Side-chain changes in a nanobody designed against a Chitinophagaceae response regulator

Target, a response regulator transcription factor from Chitinophagaceae (possibly one domain of it): MKKVMIIEDDEAILDALSIIFTRAGYETSGFINGNFLLEGEFDIPDLFVIDKLLLGVDGLDICKYLKGLPATQHLPIIILSATPYLQEQVKRAGADGYLEKPFSNNNLLQLAEDLLNGTNRPLH

Starting nanobody: QVQLQESGGGLVQPGGSLRLSCAASGTTSRPIAMGWYRQAPGKERELVASILSSGTTKYAESVEGRFTISRDNVKNTLYLQMNSLKPEDTAMYYCRDLISRSWGQGTQVTVSS

Predicted structure:
């Protein structure tokens, strides 16, 4: 079972995202902020889904941090944003996926599948 | 705006090889997540392989061990090396930028004796 960590400060949106992924067969963990990621150890998911605009924190800064951390730098990160036209900023932060709000449930799940599913080639 | 141009398709016999290229323009200097997809006549477009910003690669089960995705960040080019081709690999092949969700125009691969 693949694990998805969702960081979204709007509790209603976080609940909706959690339901979407749980019904699709993922194990989900949801957080209203990402400060704990900067402060200590956390359970490593298979996928991060991070809202760009978080209370007190830019989601792209969380993305940059995770992409610089040995334990998580190889993991896919999807950025969600209510602000349009952020593709270049999202790319520079090292994210692997990006969706503008509003987006369809199918587009989110298909993007997650494309980033997660399939077999990795063993590295030596 | 990202523009994607696929090339390298063609007609090949079963067991043959092809290397597809996807030239990308308008991208940043940082590596981005990209993928190869294919669509056979009457079928839905499906993921063949993807490569994340980190360089981590993933493959559809049907092509594992036969296809290799790679990229050249200097040339801004994504590759798909296709070996041991089978008739069921016949399809239009597309590259995609997974951030912008842009598609290329496609390149046809036909595997026929």
């Amino acid at each position: 079972m693949k694990k998805v960590m969702i960081i979204e400060d709007d509790e209603a949106i976080l609940d909706a995202l959690s339901i979407i992924f749980t019904r699709a067969g993922y194990e989900t963990s949801g957080f209203i902020n990402g400060n704990f990621l900067l402060e200590g150890e956390f359970d490593i998911p298979d996928l991060f889904v991070i809202d760009k605009l978080l209370l007190g924190v830019d989601g792209l800064d969380i993305c940059k941090y995770l992409k610089g951390l040995p334990a998580t730098q190889h993991l896919p990160i999807i950025i969600l944003s209510a602000t349009p036209y952020l593709q270049e900023q999202v790319k520079r932060a090292g994210a692997d996926g990006y969706l503008e709000k509003p987006f369809s449930n199918n587009n989110l799940l298909q993007l997650a599948e494309d980033l997660l599913n399939g077999t990795n080639r063993p590295l030596h | 705006q990202v523009q994607l141009q696929e090339s390298g398709g063609g007609l090949v016999q079963p067991g043959g090889s092809l290397r597809l290229s996807c030239a990308a323009s308008g991208t940043t200097s940082r590596p981005i997540a990209m993928g190869w997809y294919r669509q056979a006549p009457g079928k839905e477009r499906e993921l063949v392989a993807s490569i994340l910003s980190s360089g981590t690669t993933k493959y559809a089960e049907s092509v594992e061990g036969r296809f290799t995705i790679s990229r050249d960040n200097v040339k801004n080019t994504l590759y798909l090396q296709m070996n041991s081709l089978k008739p069921e690999d016949t399809a239009m092949y597309y590259c995609r930028d997974l951030i912008s969700r842009s598609w290329g125009q496609g390149t046809q691969v036909t595997v026929s004796s």

The site runs from a target helix bearing Gln87 and Lys91, through a loop ending at Asp96 and the strand Gly97 to Leu99, to a helix bearing Asp114 and Leu115 and the tail beyond. The nanobody's CDR1 starts near the first helix, CDR3 along the strand, and CDR2 between Asp96 and the tail. Numbering is sequential along each chain, not by an antibody scheme, and every swap is in the binder. None of these binders has been made or assayed; all structures and outcomes are computed.

Round 1 tries Lys58→Met in CDR2, where the lysine packs on target Leu115 and Leu116 and hydrogen-bonds to Asn120. The variant ranks level with the start, which remains the running best. Methionine keeps the leucine contacts but loses the hydrogen bond, suggesting that the bond matters little here.

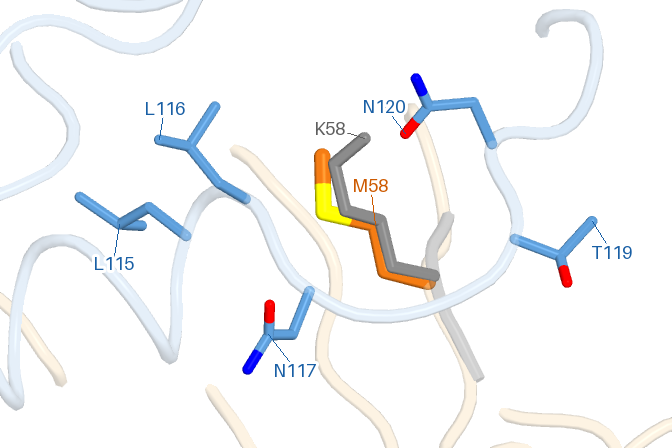
Lys58→Met near target Leu115, Leu116 and Asn120, with the old side chain gray, the new one orange and target residues blue. Throughout, dashed lines are the polar contacts of just the one model drawn; the text follows the consensus of the predictions, so the two can differ.

Round 2 combines Lys58→Ser with Asp97→Met and Ile99→Val in CDR3. Asp97 forms a salt bridge with target Lys91, and Ile99 lies against Val90, Lys91 and the stretch from Ala95 to Tyr98. The variant scores far below the running best, with no reliable binding mode. Losing a charge pair while shortening two packing side chains may remove too much at once.

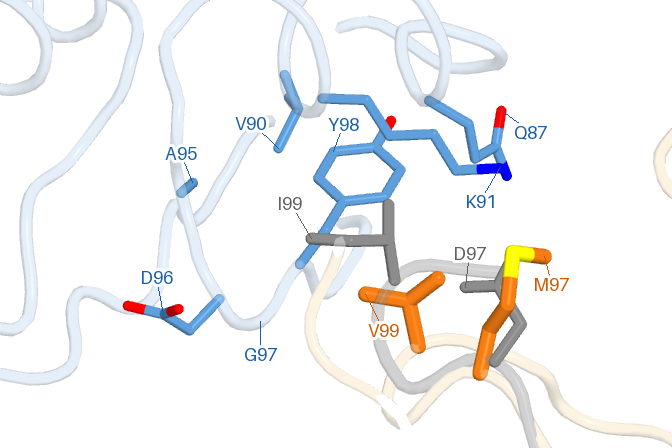
Ile99→Val and Asp97→Met overlaid on the earlier pose, near target Val90, Lys91 and Tyr98.

Round 3 pairs Ser29→Ile, at a CDR1 position without lasting target contact, with Thr56→Ser, at a CDR2 position that grazes target His74 and Asn120. The ranking hardly moves, and neither swap is kept. Ile29 stays free of the target. Ser56 hydrogen-bonds to His74 while binder Ser54 loses its contact there, possibly an even trade.

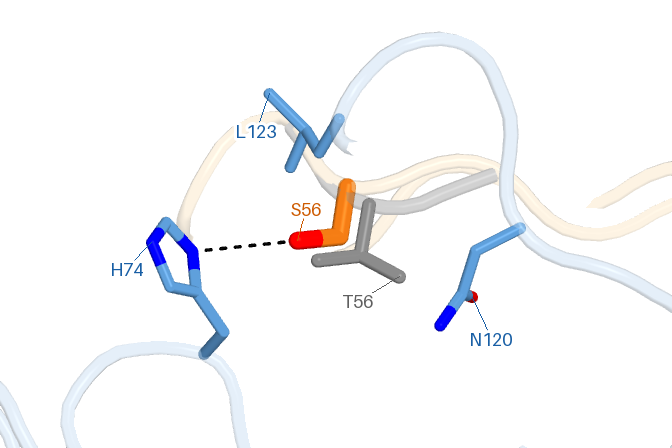
Thr56→Ser beside target His74 and Asn120.

In round 4, Arg30→Met, Leu52→Met and Ile99→Trp alter all three CDRs. Arg30 touches target Gly94, Leu52 packs on Pro76, Asp96 and Leu115, and Ile99 sits against the strand. This design underperforms badly in silico and cannot be placed with confidence. Tryptophan may be too bulky for the isoleucine's space, although the methionines could contribute.

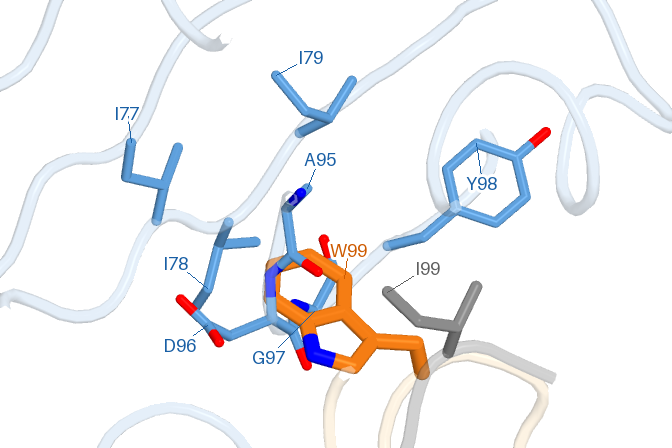
Ile99→Trp overlaid on the earlier pose, near target Ile77 to Ile79 and Ala95 to Tyr98.

Round 5 puts Ile99→Trp with Thr57→Ile and Tyr59→Arg. Thr57 brushes the target's tail, where Tyr59 pairs backbones with Thr119 and packs on Arg121. The set is predicted to weaken binding greatly and yields no dependable pose. The tryptophan is again a suspect, as is an arginine that could repel target Arg121.

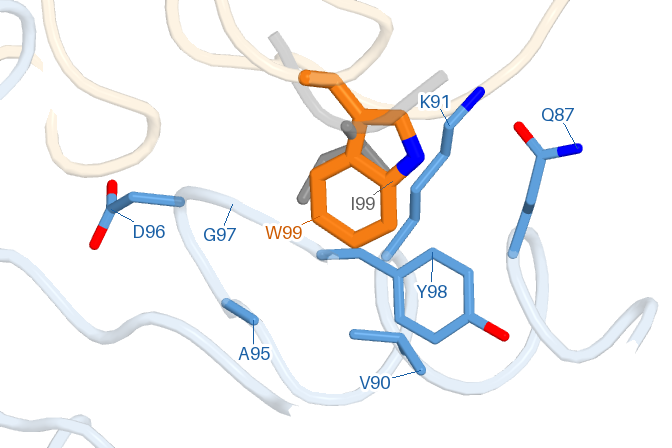
Ile99→Trp among target Val90, Lys91 and Tyr98.

Round 6 changes a CDR1 residue with no persistent target contact, Gly26→Arg. The variant ranks better and becomes the running best. Arg26 does not engage the target either, but binder Arg101 in CDR3 gains packing and a hydrogen bond with target Asn107. Any benefit appears indirect, and the local contacts do not explain it.

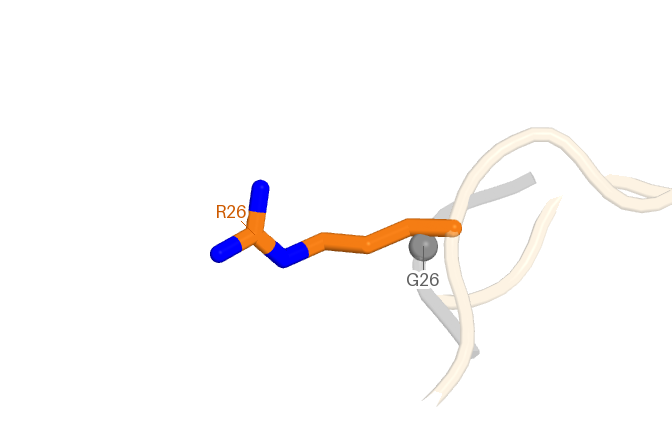
Gly26→Arg, with no target residue close enough to draw.

Round 7 tests Ser29→Phe, where the serine has no regular partner on the target. It scores far below the running best. The ring finds no partner either, while binder Lys58 loses target Leu115 and binder Arg101 loses Asn107. Since isoleucine was tolerated in round 3, the larger ring may disturb the loop, though the contacts leave the cause unclear.

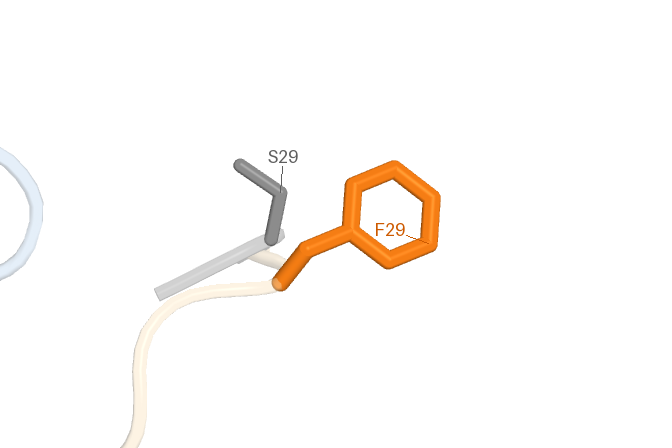
Ser29→Phe, with no target residue within drawing range.

Round 8 makes Leu98→Phe and Ser100→Thr in CDR3. The leucine only skims the target's strand, Leu111 and Leu115, and the serine skims Gln87. No clear difference in rank results, so the running best stands. Phe98 packs on target Leu111, Asp114 and Leu115, and Thr100 on Gln87. The larger side chains reach further, but Arg101 loses target Asn107 and Ile99 loses Ala95, perhaps offsetting the gain.

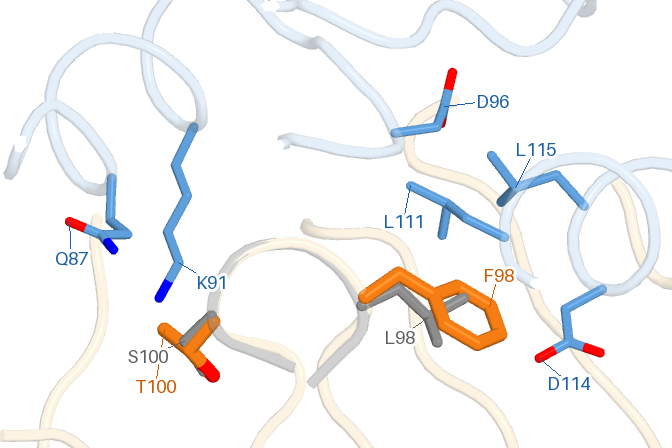
Leu98→Phe and Ser100→Thr near target Gln87, Leu111, Asp114 and Leu115.

Round 9 brings Arg30→Val, Ser53→Arg and Ile99→Met. Arg30 rests on target Arg92 and Gly94, Ser53 in CDR2 hydrogen-bonds to Asp96 and the Gly94 backbone, and Ile99 packs between helix and strand. The variant ranks far worse, its placement unresolved. Arginine probably cannot fit the serine's close bonding geometry, and methionine lacks isoleucine's branched shape, but the effects cannot be separated.

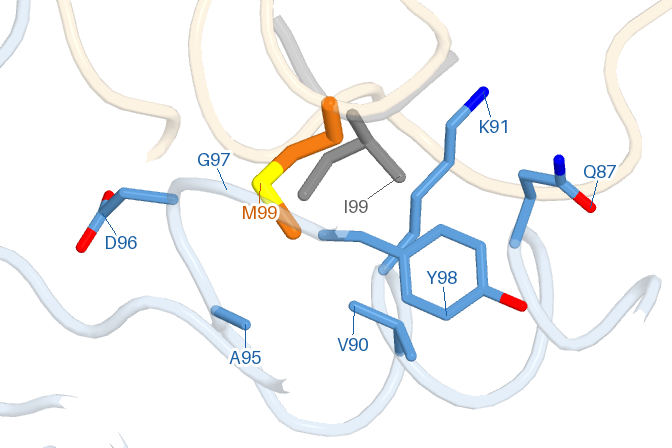
Ile99→Met overlaid on the earlier pose, near target Val90, Lys91 and Tyr98.

Round 10 makes the single swap Thr28→Lys in CDR1, where the threonine packs on target Lys91. Binding is predicted to weaken. Lys28 holds no contact with the target, and binder Arg101 loses Asn107. A long, positive side chain is plausibly a poor neighbor for the target's lysine.

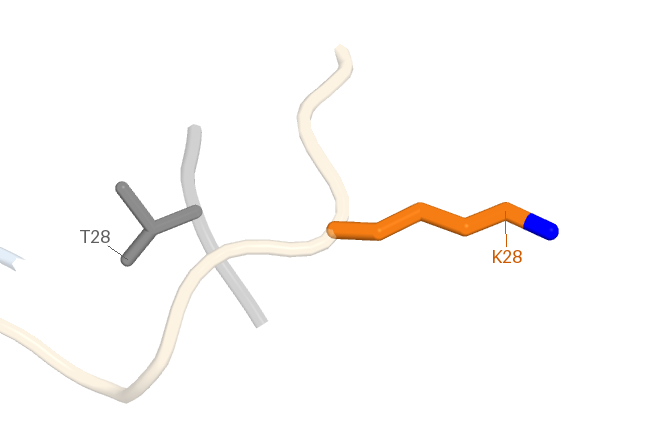
Thr28→Lys with the old binder overlaid on the new pose and no target residue close enough to draw.

Round 11 combines Ser50→Gly, Ser54→Leu and Arg101→Asn. Ser50 lightly touches target Asp114, Ser54 lightly touches Gln73 and His74, and Arg101 contacts Leu99 and Asn107. The design underperforms by a wide margin in silico. Gly50 and Asn101 lack stable contacts, Leu54 packs on target Lys67 and Gln73, and binder Arg96 gains a salt bridge with Asp114. Glycine may loosen CDR2, and leucine may be ill suited to such polar surroundings.

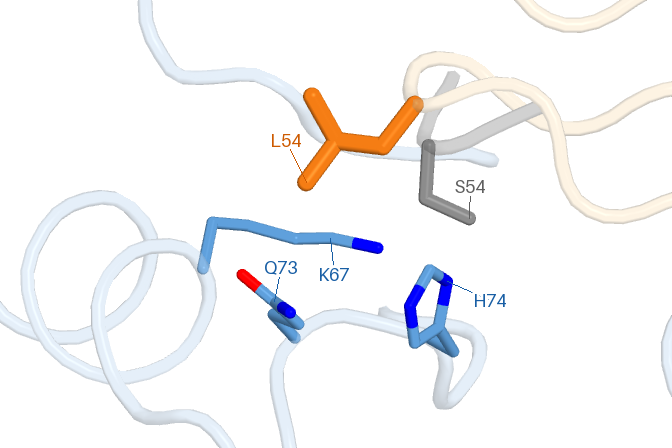
Ser54→Leu beside target Lys67, Gln73 and His74.

Round 12 isolates Arg101→Asn, replacing the side chain that reaches target Leu99 and Asn107. It ranks about even with the running best and is not kept. Those contacts vanish and the bridge from binder Arg96 to target Asp114 reappears, perhaps in compensation. The drop in round 11 therefore probably involves the CDR2 swaps.

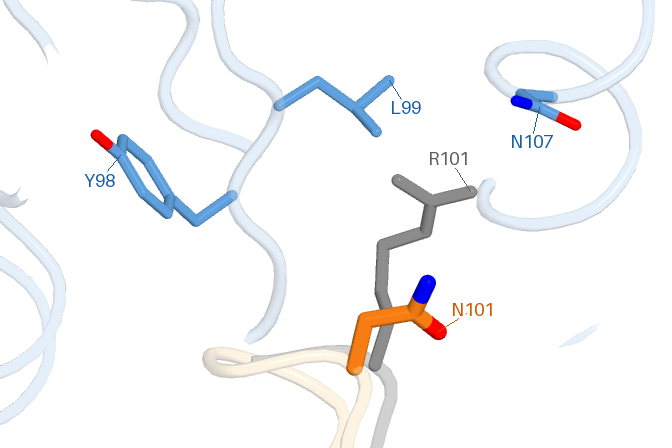
Arg101→Asn near target Tyr98, Leu99 and Asn107.

Round 13 applies Ala33→Val, Thr56→Phe and Lys58→Asp. Ala33 in CDR1 packs on target Asp96, Thr56 grazes His74, and Lys58 lies along Leu115 to Asn117. The variant scores far below the running best, and no convincing complex emerges. The larger residues may crowd the interface, while aspartate would put negative charge at the end of a target helix, where positive charge is generally preferred.

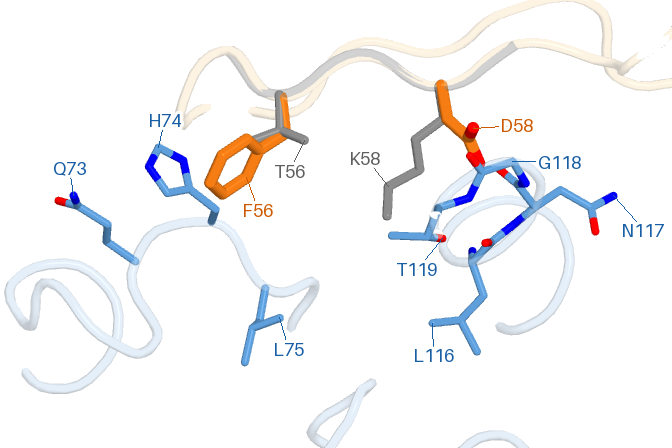
Lys58→Asp and Thr56→Phe overlaid on the earlier pose, near target His74, Leu116 and Asn117.

Round 14 joins Ser29→Phe, Thr56→Ser and Leu98→Phe. Ser29 is clear of the target, and the other two make only glancing contacts, including target His74 and Leu111 respectively. The combination ranks worse. Phe98 again packs on target Leu111, Asp114 and Leu115, Ser56 only brushes His74, and Phe29 remains unpartnered as nearby CDR1 contacts rearrange. Round 7 makes Phe29 the likeliest cause.

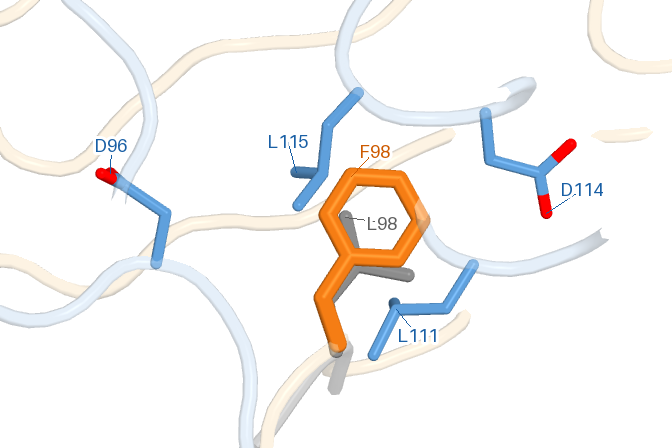
Leu98→Phe beside target Leu111, Asp114 and Leu115.

Round 15 tries Arg30→Glu, Thr56→Gln and Asp97→Thr, at residues that meet target Arg92 and Gly94, His74, and Lys91 respectively. Predicted binding weakens sharply, and the model settles on no trustworthy pose. As in round 2, the salt bridge to target Lys91 is removed, a plausible but unisolated cause.

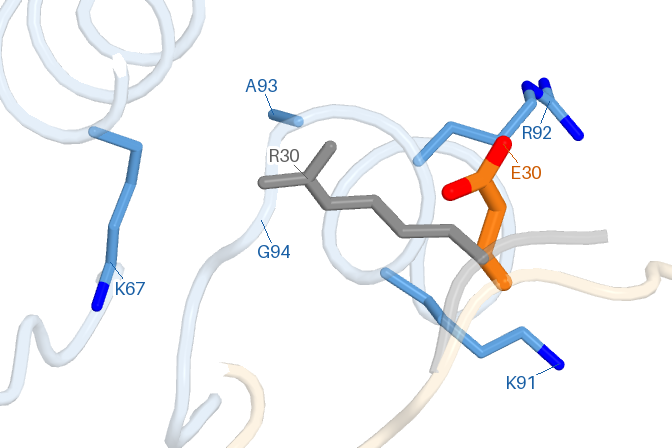
Arg30→Glu near target Lys91, Arg92 and Gly94.

Round 16 combines Leu98→Phe, Ser100→Thr and Arg101→Asn. The first two residues skim target Leu111, Leu115 and Gln87, while the arginine contacts Leu99 and Asn107. The variant outperforms the running best in silico and replaces it. Phe98 packs on target Leu111 and Leu115, Thr100 packs on Gln87, and Asn101 hydrogen-bonds to the backbone of target Tyr98. Binder Ser29 also gains a bond to target Glu88. These swaps were neutral when split between rounds 8 and 12, so they appear to cooperate, perhaps by seating CDR3 where the short asparagine can reach the strand.

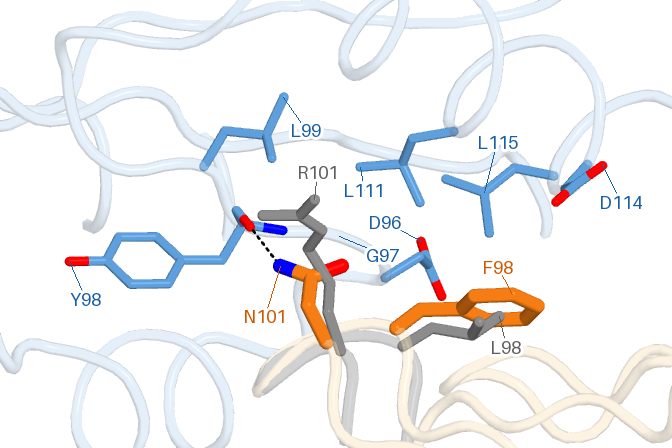
Leu98→Phe and Arg101→Asn near target Tyr98, Leu111 and Leu115.

Round 17 alters CDR1 with Thr28→Ser, Ser29→Phe and Arg30→Glu. Thr28 now has no lasting contact, Ser29 hydrogen-bonds to target Glu88 and Lys91, and the Arg30 backbone bonds to Lys91. The result scores below the running best. Ser28 grazes target Glu88 and Glu30 forms a salt bridge with Arg92, but Phe29 loses the serine's bonds. The ring is again the leading suspect.

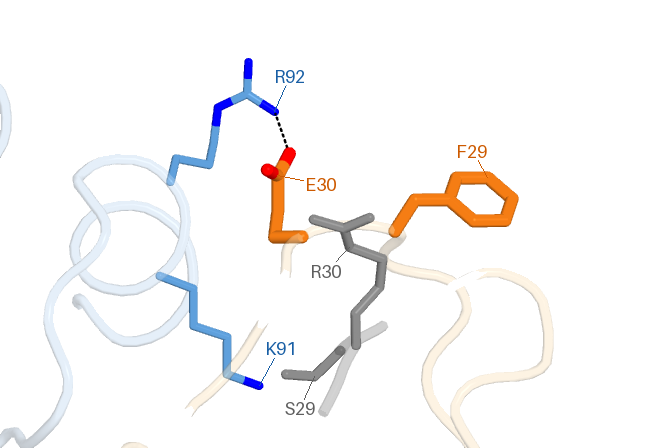
Arg30→Glu and Ser29→Phe near target Lys91 and Arg92, with the old binder overlaid on the new pose.

Round 18 makes Ser53→Thr, Thr56→Asp and Ile99→Phe. Ser53 bonds to target Lys67, Gly94 and Asp96, Thr56 brushes His74 and the tail, and Ile99 packs from Gln87 across to Tyr98. This set ranks far worse. Thr53 preserves the hydrogen bonds and Asp56 packs on target His74, but Phe99 loses Gln87 and Ala95, and binder Thr100 and Asn101 lose their partners. The ring may displace CDR3, though it is not tested alone.

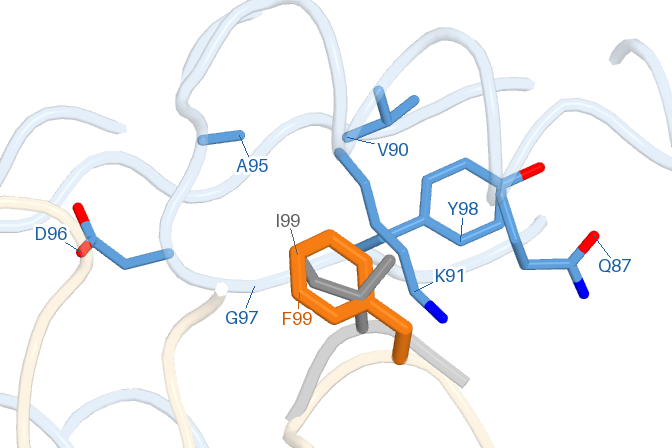
Ile99→Phe among target Gln87, Val90, Lys91 and Tyr98.

Round 19 pairs the reversion Arg26→Gly with Thr28→Ser, neither old residue being in sustained contact with the target. The pair is predicted to strengthen binding and becomes the running best. Gly26 stays clear, while Ser28 packs on target Gln87, bonds to the Glu88 backbone and uses its own backbone to bond to Lys91. Binder Ser29 gives up Glu88. A smaller side chain and a more flexible loop may let CDR1 settle against the helix, but neither swap can be credited alone.

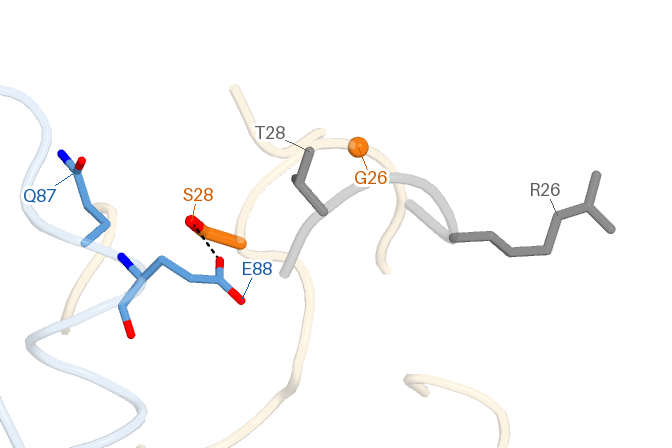
Thr28→Ser and Arg26→Gly, with target Gln87 and Glu88.

The round 19 design is the best overall, ranking far better than the start with a confidently predicted interface. It carries Thr28→Ser, Leu98→Phe, Ser100→Thr and Arg101→Asn.

Final nanobody: QVQLQESGGGLVQPGGSLRLSCAASGTSSRPIAMGWYRQAPGKERELVASILSSGTTKYAESVEGRFTISRDNVKNTLYLQMNSLKPEDTAMYYCRDFITNSWGQGTQVTVSS

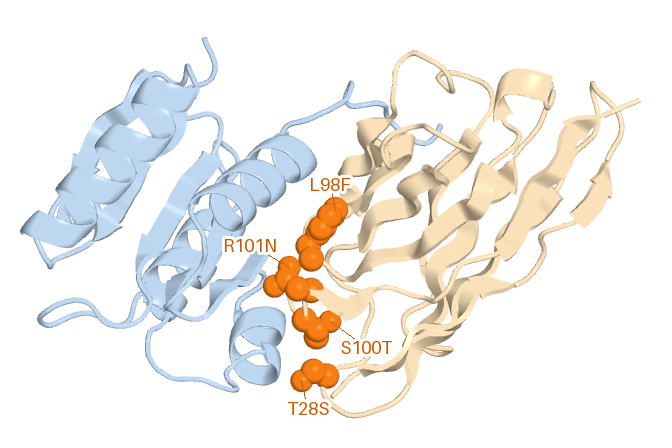
The final complex, with the target pale blue, the binder pale orange and side chains that differ from the start as orange spheres.

For this target, the predictions favor a CDR3 fitted closely to the strand and its flanking helices. Binder Ile99 packs centrally, Asp97 pairs with target Lys91, and Arg96 pairs with target Asp114. Around them, an aromatic Phe98 against the target's leucines, Thr100 against Gln87 and a short, polar Asn101 at the strand backbone are favored as a set. Small hydroxyl side chains suit binder position 28, beside the helix, and position 53, at target Lys67, Gly94 and Asp96. Framework Tyr37 and Leu47 meet target Asp114, while binder residues 57 to 59 hold the tail largely through backbone hydrogen bonds, with lysine or methionine acceptable at 58.

The predictions disfavor lysine at binder position 28 and phenylalanine at 29, each costly alone. Every variant replacing Ile99 or Asp97 also ranks far worse, although always alongside other swaps, so both are best retained.